# Side-chain replacements in a minibinder against a flavodoxin-like protein

Target sequence: MNILIVYATNSGTTMTTAQTVADKLTKAGHSVTMKEARDTTIENFSAPHAILMGSPSWDFEGHEGMPHEDFLPLMEKLKTVTVEGKPFVIFGLGDSSYKHFCGAVDHLEELVKTMKGKLIVPSLRIDKFYSDQTGNMDKINSWADSVVVALKG

Starting binder sequence: DEELERRLFEEARRIYYEKGVEALAAYFKSLSRREIRALYRGLRKYGPSDPPFEAAVYMIFREVLGIY

Predicted complex (target, then binder):
Amino acid sequence: MNILIVYATNSGTTMTTAQTVADKLTKAGHSVTMKEARDTTIENFSAPHAILMGSPSWDFEGHEGMPHEDFLPLMEKLKTVTVEGKPFVIFGLGDSSYKHFCGAVDHLEELVKTMKGKLIVPSLRIDKFYSDQTGNMDKINSWADSVVVALKG
Amino acid sequence: DEELERRLFEEARRIYYEKGVEALAAYFKSLSRREIRALYRGLRKYGPSDPPFEAAVYMIFREVLGIY
């Protein structure tokens, strides 16, 4: 399958997560394209058979768990796009010491609903990656395996 | 605000080279969330010219601030 992974990252950890699932999907025989959200246009959403989107979350004073700022212009444009039945997968990293843990995932899931896409696995939410790097990598790998299974065929 | 972005970038860069990464982390902890966002935007504009400083900022984001 042709798969698009759109991601944004402040410090690289979200990109590493995106690369981990991309590597597993490529090993499973898919054609995977990774794009930063800042370089992604709404036209990129029609051709892929499945789309993954990943963003860190960061809560600002008075803001509710927002996606990375590079996603915001893209998300606004995507509100007018319909890709009915297209498979989507969402992932995000955050820190539960902030008010709205992984709120970016919630925002992206709502966008997929607006676009009439289909969330095919539970979204990945990683808390405080560096507090347990081994355990969090195990969670990421297990989730990525579930994505491979869901996209089989 | 471009003036704020440049000022925070230059001040953070000065602290890093004069006092080191621990002082830089302490400086970041003294900033508001709005100021950290402005510093991030300044880093994206000016940081590519100084890869060692850029790497230090990202390390503090990951390990101290939980910004991924």

The target is a flavodoxin-like domain-containing protein from Candidatus Gottesmanbacteria, and the binder has 68 residues. The target site spans T9 to T14, R38, a stretch from P56 to D70, L93 to Y98, and K128 to Y130, mixing aromatic, small polar and charged residues.

All structures and binding outcomes here come from computation, and none from experiment. Each mutant is built on and compared with the reference, the best design so far. At first that is the starting binder, which has no reliable placement on the target.

## I67Y and Y68F

What happens when the binder's tail loop receives I67Y and Y68F?

The mutant underperforms in silico. One replacement adds an aromatic ring and the other removes a hydroxyl, but neither design docks convincingly, so contacts cannot explain the difference.

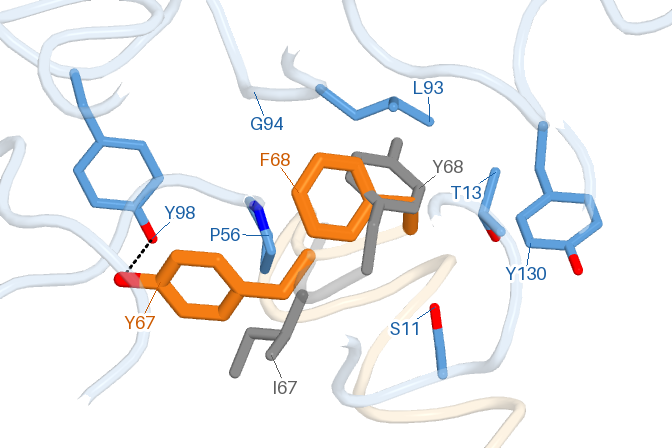
I67Y and Y68F near target S11, T13, Y98 and Y130, with old side chains gray, new ones orange and target residues blue. Here and below, any dashes link polar atoms that lie close in one sampled model; only those that persist from model to model count as bonds in the text.

## R33L

How does R33L, in the binder's third helix, fare?

It is predicted to be deleterious. Leucine trades a positive charge for a hydrophobic branch, and the binder still lacks a dependable position from which to read a cause.

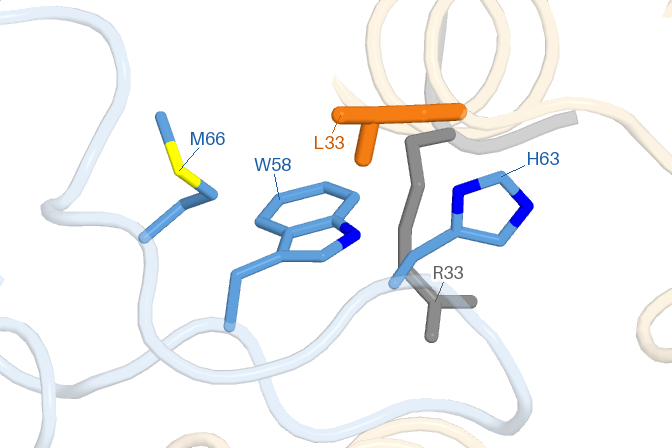
R33L near target W58, H63 and M66, with the old binder laid onto the new pose.

## L65Y and I67Y

What comes of L65Y in the fourth helix together with I67Y in the tail?

A weaker binder is expected. Both aliphatic side chains become larger aromatics, but the docking stays uncertain and neither can be singled out.

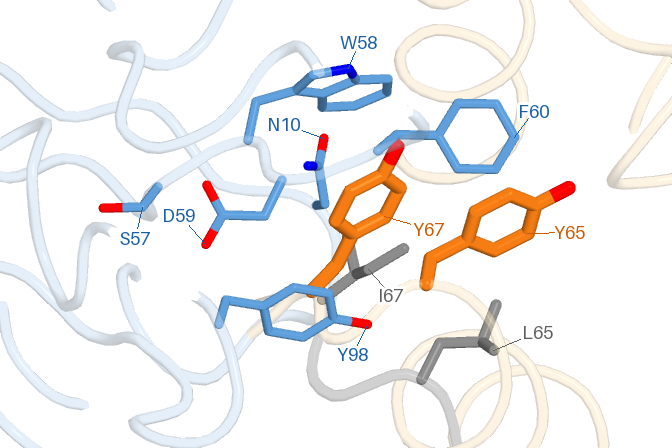
L65Y and I67Y near target N10, W58, F60 and Y98.

## R33Y and L65I

How do R33Y and L65I, in the third and fourth helices, behave together?

The pair is inferior by the score. No trustworthy interface appears to account for the result, and the starting binder remains the reference.

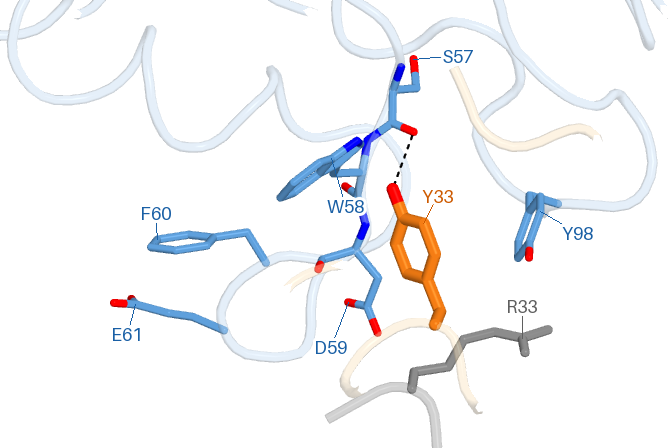
R33Y near target W58, D59, F60 and Y98.

## R37Q and Y58L

What follows from R37Q in the third helix with Y58L in the fourth?

This mutant is expected to be a far stronger binder and becomes the reference. The binder now has a well-defined placement. Its Q37 rests against target F60 and hydrogen-bonds to target E69, while its L58 sits against target S11. Both new side chains are smaller and may let the helices approach more closely, though their contributions cannot be separated.

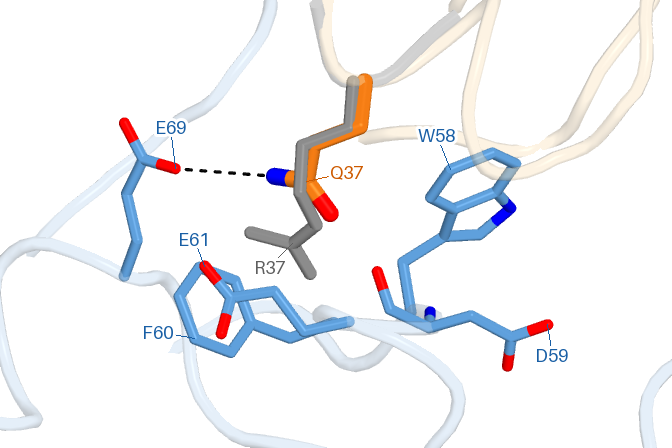
R37Q near target W58, F60 and E69.

## L65F

What does L65F do in the fourth helix?

It is predicted to be strongly deleterious. The backbone of binder L65 hydrogen-bonds to target Y98, and with phenylalanine the docking becomes unreliable. Any residue offers that backbone group, so the side chain may matter indirectly, by shaping the end of the helix.

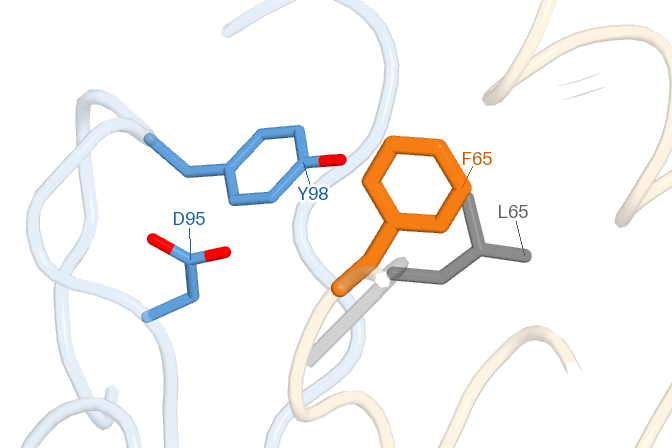
L65F near target D95 and Y98.

## L4R

What is the effect of L4R in the binder's first helix?

The replacement is predicted to be about neutral and is not kept. Neither leucine nor arginine makes lasting contact with the target, which plausibly explains the tolerance.

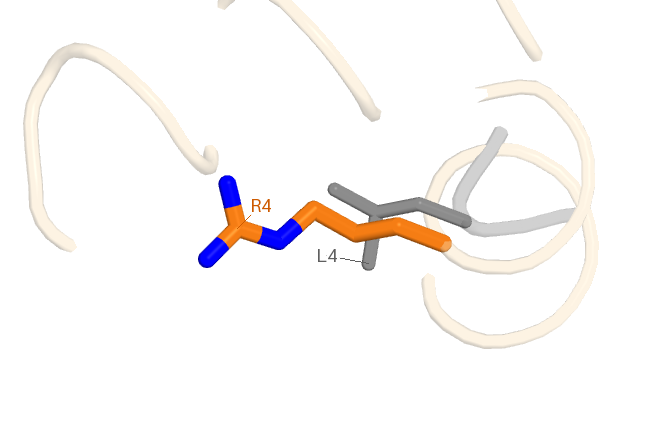
L4R, with no target residue close enough to be drawn.

## R44K

How does the third helix respond to R44K?

The mutant underperforms by a wide margin in silico. Binder R44 forms salt bridges with target E69 and D70, despite the like charge of target R38 nearby. Lysine keeps the charge, yet the placement becomes uncertain. Arginine's broad guanidinium group may be better able to span the acidic pair.

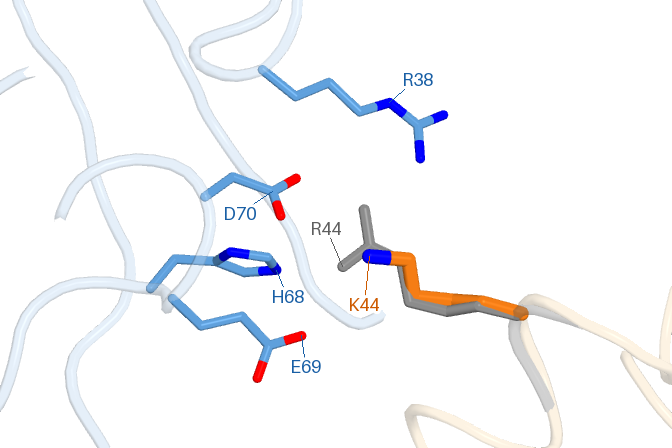
R44K near target R38, E69 and D70, with the mutant laid onto the earlier pose.

## I67L

What changes with I67L in the tail?

A much weaker binder is expected. Like isoleucine, leucine lies against target N10 and W58, and its backbone still hydrogen-bonds to target S11.

The differences are elsewhere. Binder Q37 leaves target F60, binder Y40 moves its hydrogen bond from target H68 to R38, and binder R44 loses its salt bridge to target E69 and presses against target R38. Binder F61 newly touches target N10. Moving one methyl branch seems to shift the interface unfavorably.

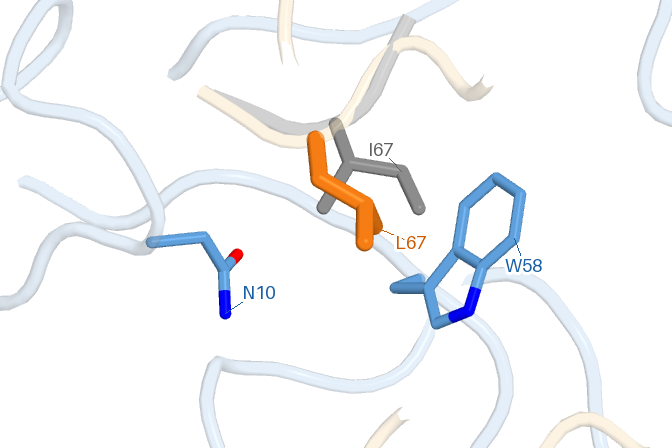
I67L near target N10 and W58.

## L65I

How does L65I perform alone?

It is far inferior by the score. The backbone bond from binder L65 to target Y98 gives way to an uncertain docking. Isoleucine matches leucine in size, so the trouble with both phenylalanine and isoleucine probably concerns shape more than bulk.

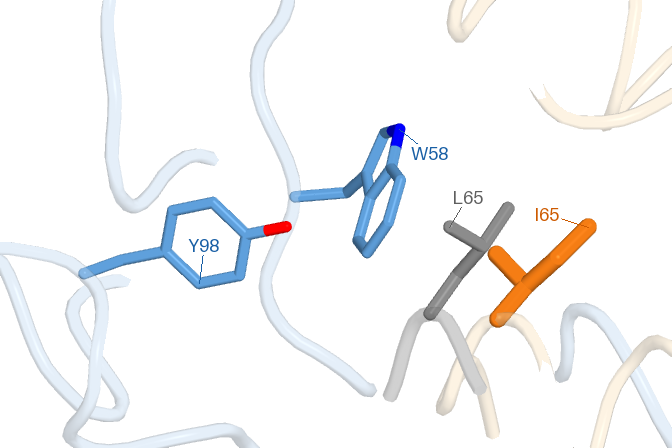
L65I near target W58 and Y98.

## R33K

What results from R33K in the third helix?

The replacement is predicted to be highly deleterious. Binder R33 lies against target W58, D59 and Y98 and forms salt bridges with target D59 and E64, whereas the lysine mutant has no reliable placement. Arginine's flat, charged tip can suit aromatic and acidic neighbors at once, which lysine may fail to reproduce.

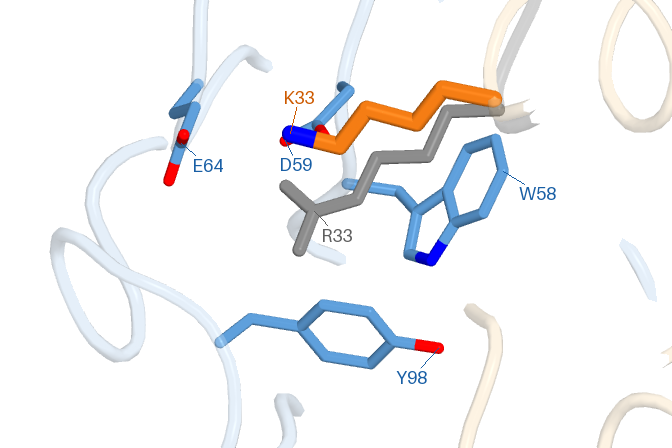
R33K near target W58, D59, E64 and Y98, with the mutant laid onto the earlier pose.

## E63L

What does E63L bring to the fourth helix?

The mutant outperforms in silico and becomes the reference. Binder position 63 touches target Y130 both before and after. The partner is unchanged, but a hydrophobic leucine probably suits that aromatic ring better than a charged glutamate does.

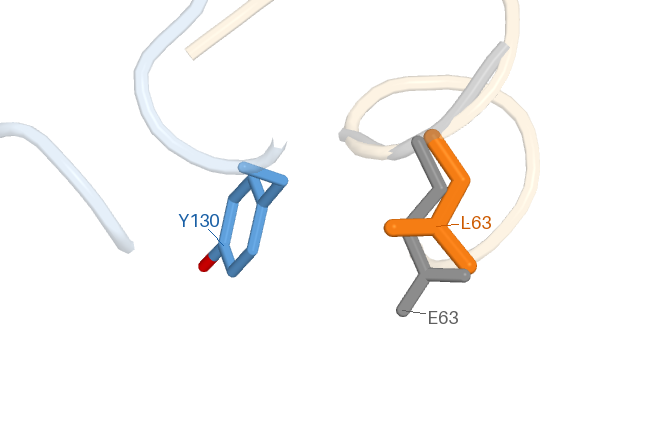
E63L near target Y130.

## L65F with L63 in place

How does L65F fare in a binder that carries L63?

It is again expected to bind far more weakly. The reference has the backbone bond from binder L65 to target Y98, while the mutant cannot be placed with confidence. Leucine at 63 does not make phenylalanine acceptable here.

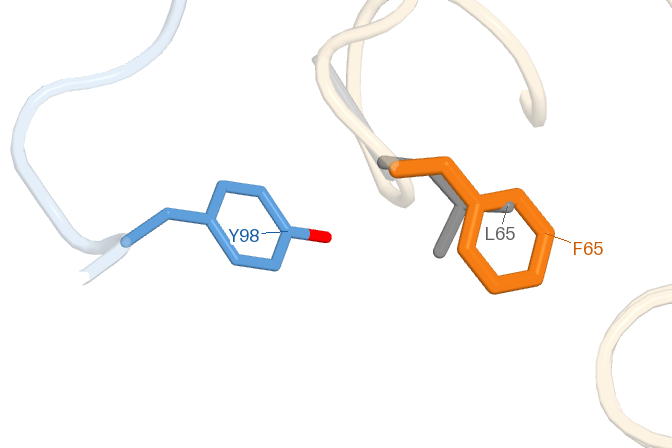
L65F near target Y98.

## E54Q and L65F

What happens when E54Q joins L65F in the fourth helix?

The combination is far inferior by the score. Binder E54 has no persistent target partner, binder L65 bonds to target Y98, and the mutant's docking is unreliable. L65F alone already does this, so the effect of removing the charge at 54 stays unknown.

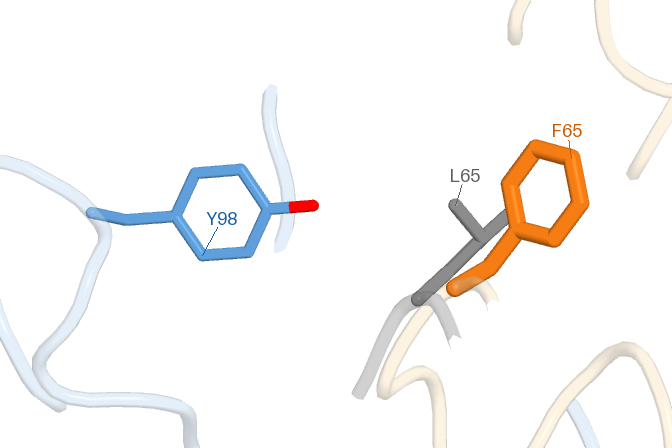
L65F near target Y98, in the mutant that also carries E54Q.

## L4R and L65F

How does L65F behave alongside L4R?

This pair underperforms heavily in silico. Binder position 4 stays clear of the target. This time binder F65 has a defined position, keeping the backbone bond to target Y98 and adding contact with target W58.

However, binder R33 loses target E64 and Y98, and binder Q37 loses target F60. Binder Y40 gains contact with target S11 and binder R44 a salt bridge to target E36, while binder R41 comes near the like charge of target R38. The single mutants point to L65F as the likely cause, and its added aromatic contact does not appear to pay for the rearrangement.

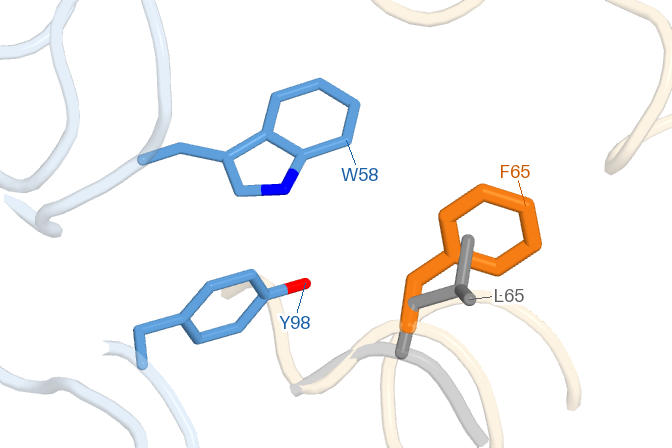
L65F near target W58 and Y98, in the mutant that also carries L4R.

## Q37T

What does Q37T do in the third helix?

It is predicted to be beneficial and is carried into the reference. Binder Q37 rests on target F60, whereas T37 hydrogen-bonds to target W58. A short side chain with a hydroxyl may fit this spot better, with less flexibility to give up on binding.

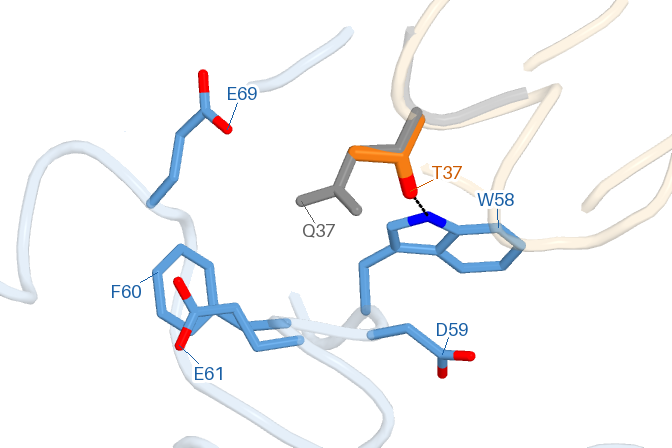
Q37T near target W58, F60 and E69.

## Y40F and Y68F

What follows from Y40F in the third helix and Y68F in the tail?

The mutant is expected to be a far weaker binder, and its placement is uncertain. In the reference, binder Y40 contacts target N10 and H68, and hydrogen-bonds to target H68 and the backbone of target T9.

Binder Y68 nestles among target T13, L93, G94 and K128 to Y130. Its side chain bonds to the backbone of target F129, and its own backbone bonds to target T9, N10, S11, T13 and T14. Phenylalanine keeps each ring but lacks the hydroxyl, so at least one hydroxyl probably matters, though the pair cannot show which.

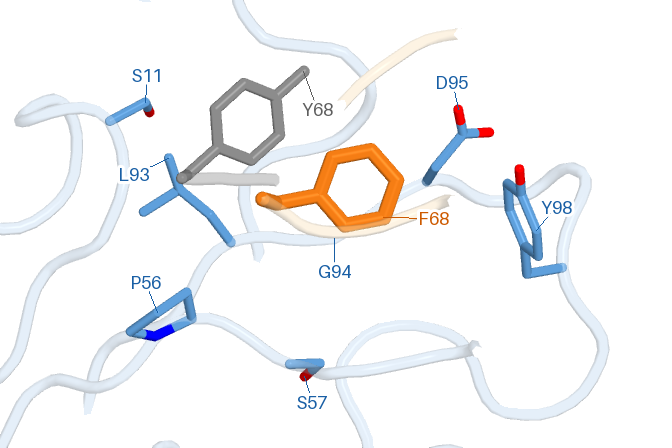
Y68F near target S11, L93, G94 and Y98.

## R33Y

How does R33Y perform by itself?

It proves far inferior by the score. Binder R33 lies against target W58, D59, E64 and Y98, with a salt bridge to D59, and the tyrosine mutant docks unreliably. With leucine and lysine also predicted to be deleterious, this position seems to need arginine's shape and charge together.

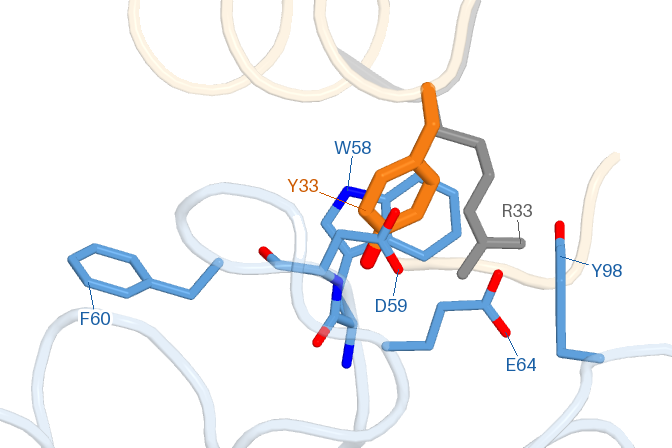
R33Y near target W58, D59, E64 and Y98, with the mutant laid onto the earlier pose.

## R62V

What is the effect of R62V in the fourth helix?

The prediction is strongly deleterious. Binder R62 touches target S11 and Y130 and hydrogen-bonds to the S11 backbone. Valine has neither the reach nor a side-chain donor, which may explain why the binder no longer settles into a clear position.

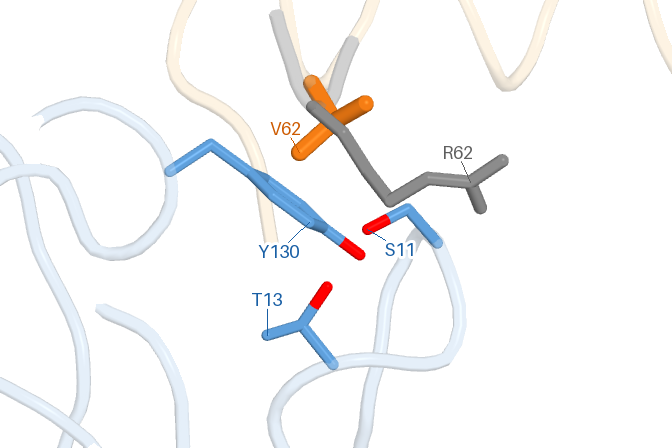
R62V near target S11, T13 and Y130.

## What the predictions favor

The best design carries R37T, Y58L and E63L. It has a confidently modelled interface and is expected to be a far stronger binder than the start.

Its sequence: DEELERRLFEEARRIYYEKGVEALAAYFKSLSRREITALYRGLRKYGPSDPPFEAAVLMIFRLVLGIY

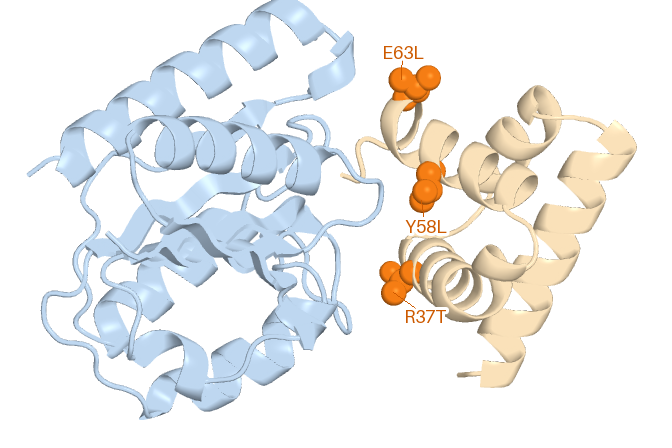
The whole final complex, with the target pale blue, the binder pale orange and side chains that differ from the start as orange spheres.

On the binder's third helix, the predictions favor arginines facing the target's acidic residues: R33 by target D59 and its aromatic neighbors, and R44 by target E69 and D70. Binder R41 also pairs with target E69 and binder I36 covers target W58, though neither is varied. Position 37 does best with a small polar threonine that bonds to target W58.

On the fourth helix, they favor hydrophobic leucine at 63 against target Y130, arginine at 62 reaching target S11, and leucine at 65 beside target Y98. Leucine at 58 also meets target S11, but its support comes only from a paired replacement. The tail is best left with I67 against target N10 and W58, and Y68 bonded along target T9 to T14.

The predictions argue against removing the hydroxyls of binder Y40 and Y68 together, and against phenylalanine at 65. Even conservative replacements are poorly tolerated at this interface: lysine at 33 or 44, isoleucine at 65 and leucine at 67 are each expected to weaken binding greatly.